The surface that this minibinder covers lies across neighboring helices of an HPt domain-containing protein from Chromobacterium. Methionine, leucine and aromatic side chains form a hydrophobic patch with arginines at its rim, and beside it runs a stretch of small residues: alanine, glycine and serine.

Target sequence: MDASETEKRMQALRVQYQIRLLRQLGEMRDLAAQLDGGEADHAIYRALHGHLHKLAGSGGTFGFPELSRRSLRLESLLDDWLSEGLPRMDASMRRQFLSDLYELASLRE

Starting binder, 76 residues: SRIFRFLRRFVRELAREDPSIRAFPPLHFVDFLEEVYDEDGEVDEDELEEIFSLLAYALGVDSPELERRFRRFRRR

A model of the two together, with the target as the first chain:
């Protein structure tokens, strides 16, 4: 495939990625809305971690480097909190995490 | 699919050999390509050539060289 065809195909892939990105951000917002401070939150944070991992890995490739950087930071925080043997997230840390997550989920570019 | 498993292993090896290549972003790009190209579990030769062109573009490397290295890697 020549360079012109490759660039056109990459542009088409970026459109497909944007559609999937908007869906992922909505799913993350819906997951975050289910958090209530209870024991079930652990599974929700695990699901959020999965979404953040995907965004962190792919955002830069598709022209969303800020999304990728923010996703990586939030993923790293969840790694620390979801590891066995680490203390649970306190209320202050949770509030800051949720604020950052909702800001990320509101990005349109 | 088996070709995408080889591609992921190949990307990991590239990152090990060349510190300027970080494996994390290209591995997620390969996952996305699998979603796009692996609808029926089959990838023909034209699609495979397209995948290499796209992967080389994303990595910022020469496509014919990347394909030659992958073919060597796969024969191992």
């Amino acid at each position: 495939m020549d360079a012109s065809e490759t660039e056109k195909r990459m542009q088409a892939l970026r459109v497909q990625y944007q559609i999937r990105l908007l869906r992922q951000l909505g799913e993350m917002r819906d997951l975050a809305a289910q958090l209530d401070g209870g024991e079930a939150d652990h599974a929700i944070y695990r699901a959020l971690h999965g979404h953040l991992h995907k965004l962190a890995g792919s955002g830069g490739t598709f022209g969303f480097p800020e999304l990728s950087r923010r996703s990586l930071r939030l993923e790293s925080l969840l790694d620390d909190w979801l590891s066995e043997g680490l203390p649970r997230m306190d209320a202050s840390m949770r509030r800051q995490f949720l604020s950052d997550l909702y800001e990320l989920a509101s990005l349109r570019e | 699919s088996r070709i995408f498993r080889f591609l992921r292993r190949f990307v990991r090896e590239l990152a090990r050999e060349d510190p300027s290549i970080r494996a994390f972003p290209p591995l997620h790009f390969v996952d996305f390509l699998e979603e796009v190209y692996d609808e029926d579990g089959e990838v023909d030769e034209d699609e495979l050539e397209e995948i290499f062109s796209l992967l080389a573009y994303a990595l910022g490397v020469d496509s014919p060289e990347l394909e030659r290295r992958f073919r060597r890697f796969r024969r191992r």

All structures and binding outcomes here come from computation, and none has been measured. The binder meets the target with its second and third helices. Each mutant is made from, and compared with, the best design so far, called the current lead.

The first edit is H28G, in helix 2, where the histidine rests against the target's H53, G57 and S58. The change is computed to be favorable, and H28G is carried forward. Glycine only grazes target G57 and S58. Such small residues leave the target's backbone exposed, so removing the side chain opposite them may let the helices sit together more comfortably.

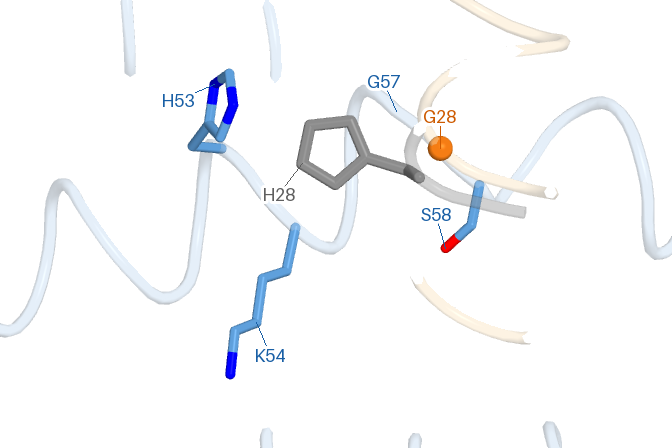
H28G beside target H53, K54, G57 and S58, with the old side chain in gray, the new residue in orange and target residues in blue. Dashes in these pictures mark polar contacts in a single prediction; the text counts only contacts that most of the models share.

F29Y, F32Y and L33Y put three tyrosines on helix 2. In the current lead, F29 contacts target M10, T61 and F62, F32 lies against target L13, Q16, Y17 and F62, and L33 brushes target L13. This mutant is computed to be strongly unfavorable and is dropped. It has no reliably modelled binding position. Burying hydroxyl groups in a hydrophobic patch could be costly, but no single edit can be blamed.

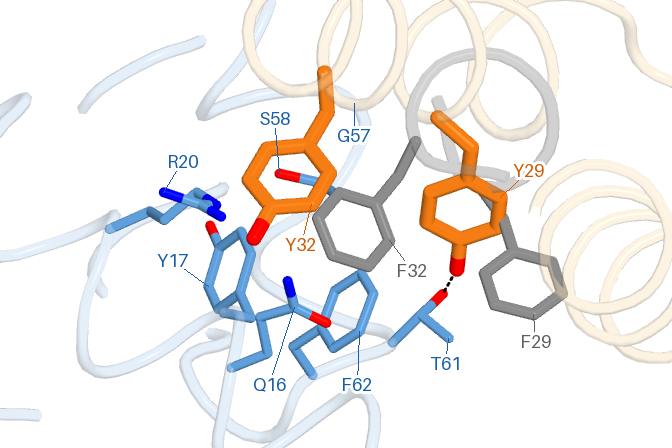
F32Y and F29Y with target Q16, Y17, R20, T61 and F62.

The next mutant pairs F29Y, at the contact with target M10, T61 and F62, with E35D, which shortens a helix 2 glutamate that forms a salt bridge to target R20. The pair is computed to be unfavorable, so the lead stands. Its placement is again uncertain. Aspartate might reach the arginine less easily, or the added hydroxyl might lack a partner.

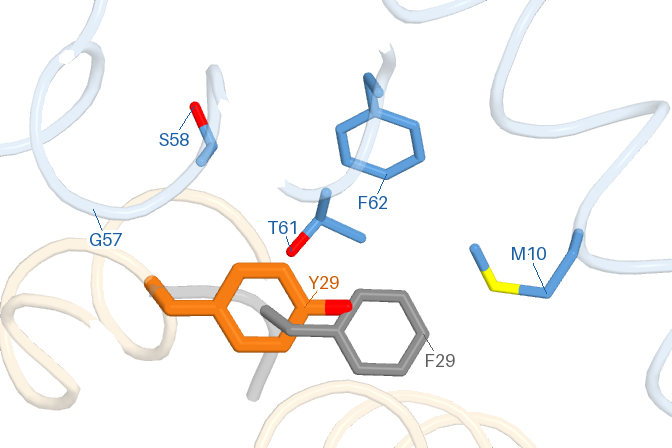
F29Y among target M10, G57, S58, T61 and F62.

F32T and Y37Q replace two helix 2 rings, the first lying on the patch around target L13 and F62, the second hydrogen bonding to target R9. The result is computed to be highly unfavorable, and neither edit is kept. No dependable arrangement emerges, though a small, polar threonine would plausibly cover much less of the patch than phenylalanine.

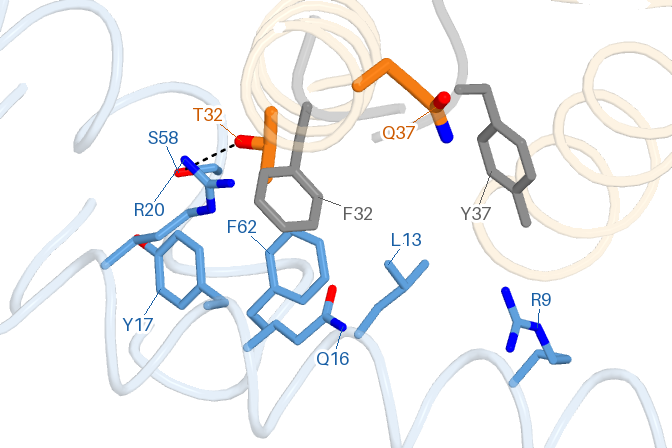
F32T and Y37Q with target R9, L13, Q16, Y17 and F62.

F24Y alters a helix 2 residue with no lasting contact in the current lead, while Y57K replaces a helix 3 ring lying along target T6, E7 and M10. Together they are computed to be unfavorable and are set aside. The lysine keeps those neighbors and adds a salt bridge to target E7, binder Y24 remains unengaged, and binder L54 loses target M1. An exposed charge pair may be too little to replace aromatic packing, although F24Y could also contribute.

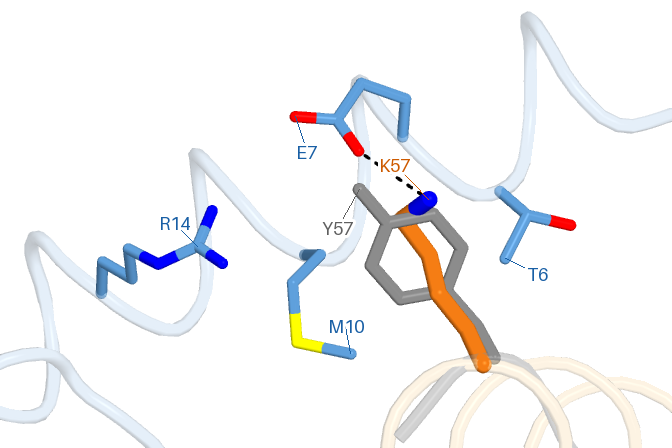
Y57K next to target T6, E7, M10 and R14.

Another mutant combines F32Y, E50Y and Y57L. The old F32 sits on the hydrophobic patch, while on helix 3, E50 touches target M1 and Y57 touches target T6, E7 and M10. The combination is computed to be unfavorable, leaving the lead as it is. The binder shifts: Y32 meets target Y17, S58 and F62, Y50 meets target R9, and L57 meets target M10 and T61. Binder D31 gains a hydrogen bond to target H53, but binder F29, V36 and Y37 lose target M10, L13 and R9, respectively. The new contacts apparently do not repay those losses.

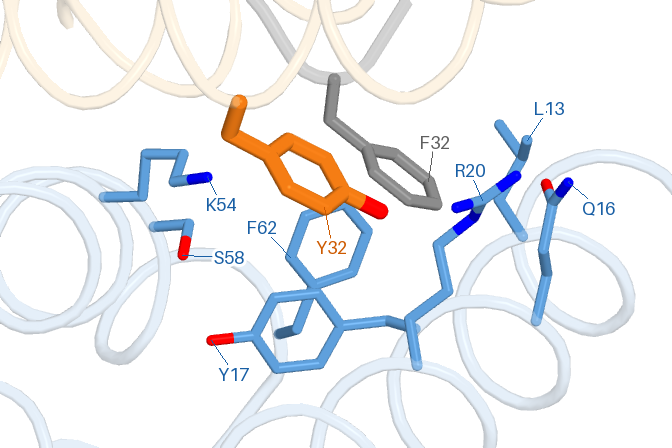
F32Y with target L13, Q16, Y17, S58 and F62.

F24Y now comes with F29A. Binder F24 has no stable partner, whereas F29 touches target M10, T61 and F62. This mutant is computed to be unfavorable and is not adopted. Alanine retains only target F62, and the tyrosine skims target A56 and G57. The cost could come from either edit or from their combination.

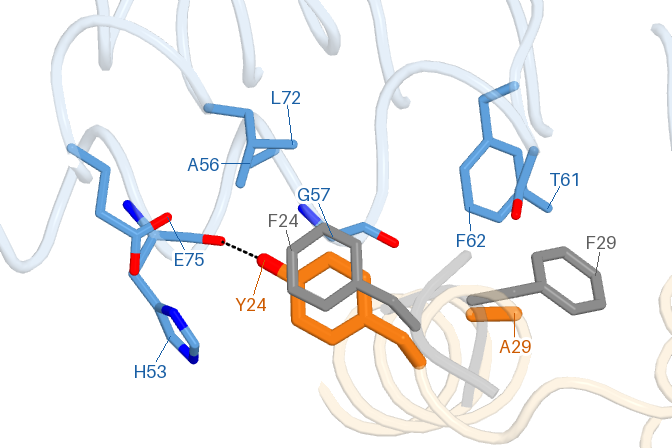
F24Y and F29A near target H53, A56, G57, T61 and F62.

F24D, E50D and Y57I change the unengaged phenylalanine, the glutamate beside target M1, and the tyrosine over target T6, E7 and M10. The set is computed to be very unfavorable and is discarded. With no trustworthy model of the complex, the cause stays open. One possibility is that aspartate and beta-branched isoleucine suit these helical sites poorly.

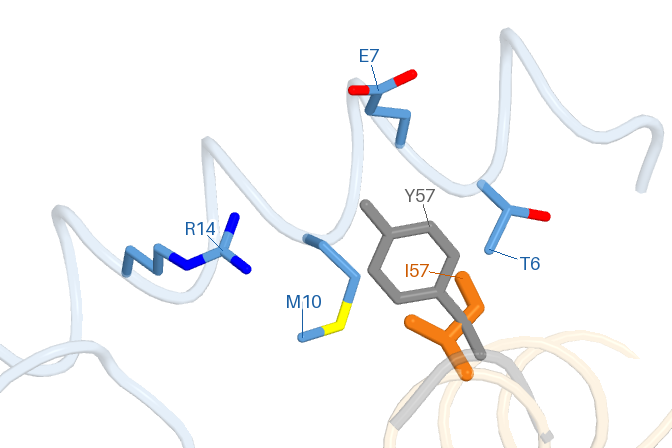
Y57I, laid onto the current lead's pose, with target T6, E7, M10 and R14.

R69K exchanges one positive residue for another in helix 4, where the arginine has no persistent contact with the target. It is computed to be about neutral, and the lead keeps arginine. Lysine finds no partner either, as might be expected away from the interface.

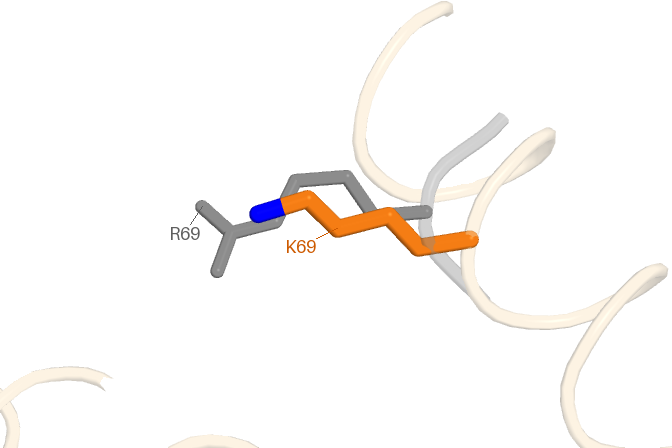
R69K, with no target residue close enough to draw.

F29Q, Y37H and E50W alter the ring against target M10, T61 and F62, the hydrogen bond to target R9, and the contact with target M1, respectively. Their joint effect is computed to be strongly unfavorable, and the lead is unchanged. The binder cannot be placed with confidence. A polar amide facing hydrophobic residues is one possible cost, and the bulk of tryptophan is another.

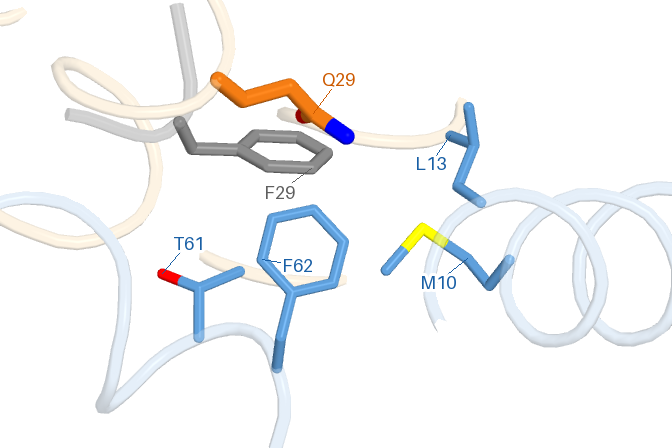
F29Q, superimposed on the current lead's pose, with target M10, L13, T61 and F62.

Next come P26A, E49D and L54V. Neither P26 in helix 2 nor E49 in helix 3 holds a steady contact, while L54 in helix 3 touches target M1, R9, M10 and L13. The mutant is computed to be favorable, and all three edits join H28G in the current lead. Valine keeps those contacts except target M1, whose backbone now hydrogen bonds to binder D49. Binder F24 also gains target H53, and binder E35 forms a salt bridge with target K54. Removing proline may relax helix 2, but the contributions cannot be separated.

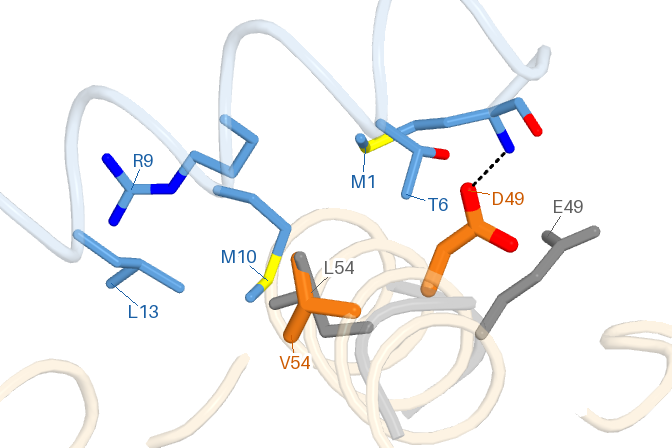
L54V and E49D with target M1, T6, R9, M10 and L13.

F32L and E50I are made on this lead, where F32 contacts target L13, Q16, Y17, R20 and F62, and E50 touches target M1 and pairs with target R9. The edits are computed to be highly unfavorable and are left behind. The model gives no firm placement. Leucine lacks the ring's broad face and isoleucine cannot form a salt bridge, so either loss could matter.

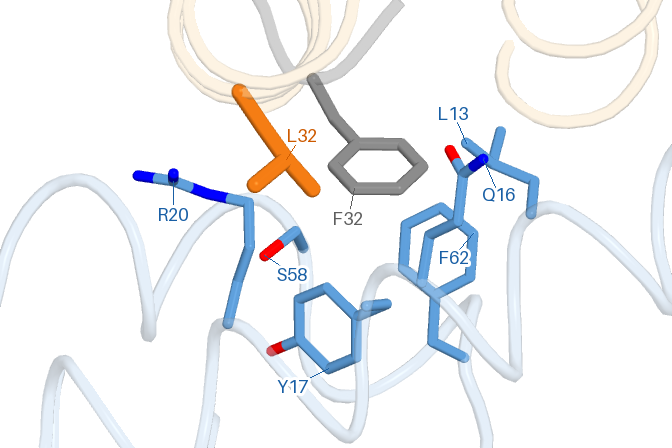
F32L among target L13, Q16, Y17, R20 and F62.

F29L and Y37K replace the ring on target M10, T61 and F62 and a tyrosine that now only brushes target R9 and L13. This pair is computed to be very unfavorable, and the lead stays. Leucine keeps target T61 and F62, while lysine makes no stable contact. Binder P25 gains a backbone hydrogen bond to target T61, and binder L33 settles against target L13. These contacts do not explain so large a drop, though repulsion between the lysine and target R9 is possible.

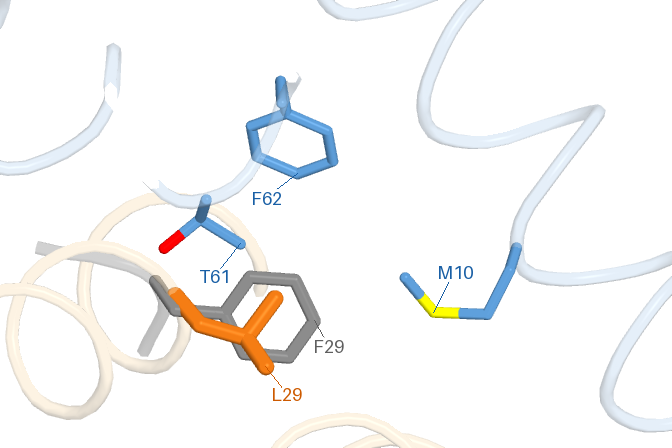
F29L facing target M10, T61 and F62.

F24Y and P25L change neighbors in helix 2. Here F24 rests on target H53, A56 and G57, and P25 lightly touches target G57 and T61. The outcome is computed to be strongly unfavorable, so both are dropped. Tyrosine makes only glancing contact with target A56, L72 and E75, leucine presses on target G57, and binder E50 loses target M1. Either edit may be displacing the ring from its seat.

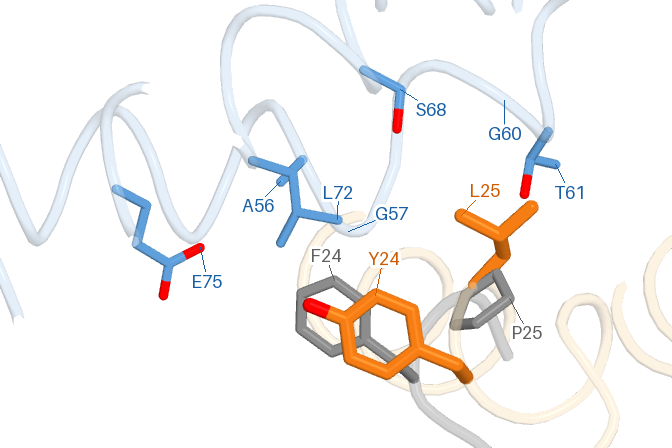
F24Y and P25L with target A56, G57, T61, L72 and E75.

G28L puts a side chain back where glycine grazes target G57 and S58. This single edit is computed to be highly unfavorable, and glycine stays. Leucine contacts target K54, G57 and S58, but binder F24 loses target A56 and binder E35 loses its salt bridge to target K54. As with histidine, bulk here probably holds the helices apart: a residue can gain contacts while the whole interface suffers.

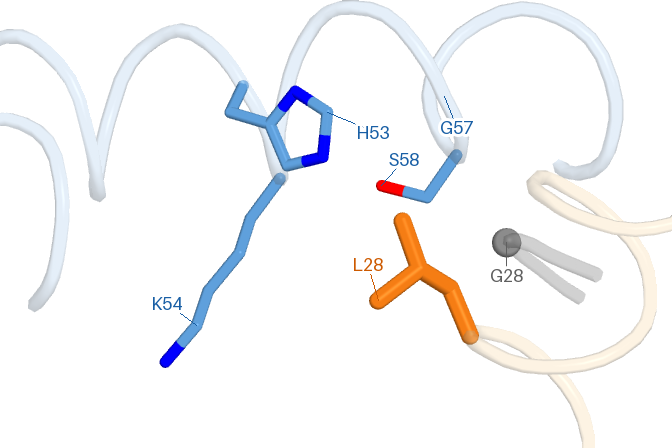
G28L opposite target H53, K54, G57 and S58.

F29A and F52L remove two rings, one against target M10, T61 and F62 and one in helix 3 with no regular target contact. The mutant is computed to be strongly favorable and becomes the current lead. Alanine touches only target F62, and binder L52 has no steady partner. Binder L33 gains target L13, while binder E35 loses its bridge to target K54. The contacts alone do not account for the gain, which may involve repacking within the binder. Because F29A fares worse alongside F24Y in an earlier lead, it cannot take the credit alone.

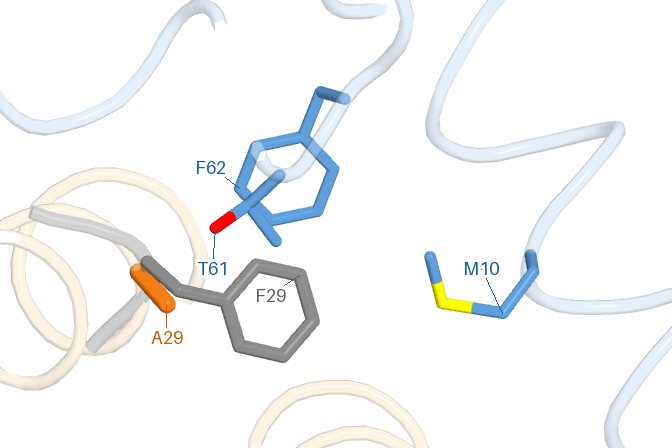
F29A with target M10, T61 and F62.

That mutant is the best design overall and is computed to be far more favorable than the start. It carries P26A, H28G, F29A, E49D, F52L and L54V.

Final sequence: SRIFRFLRRFVRELAREDPSIRAFPALGAVDFLEEVYDEDGEVDEDELDEILSVLAYALGVDSPELERRFRRFRRR

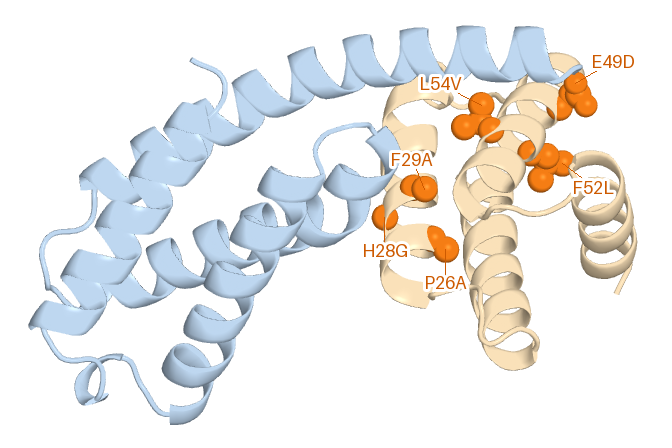
The whole final complex, with the target in pale blue, the binder in pale orange and side chains that differ from the start as orange spheres.

The predictions favor a binder that covers the hydrophobic patch and stays small opposite target G57 and S58. The clearest evidence is at binder position 28, where glycine beats both histidine and leucine in single edits. In the confidently modelled final complex, binder F32 spans target L13, Q16, Y17, R20 and F62, with the aliphatic binder residues L33, V36 and V54 gathered around target L13. Binder F24 covers target H53, A56 and G57, and binder Y57 covers target T6, E7 and M10. At the rim, binder glutamates E35 and E50 pair with target R20 and R9. Alanine serves at binder position 29, at least in the company of L52.

The predictions argue against bulk at binder position 28 and, less directly, against polar residues at 29, replacing the aromatic residues at 24, 32, 37 and 57, or shortening or removing the glutamates at 35 and 50. Those latter cautions rest on mutants with several edits, so they are less certain for any one position.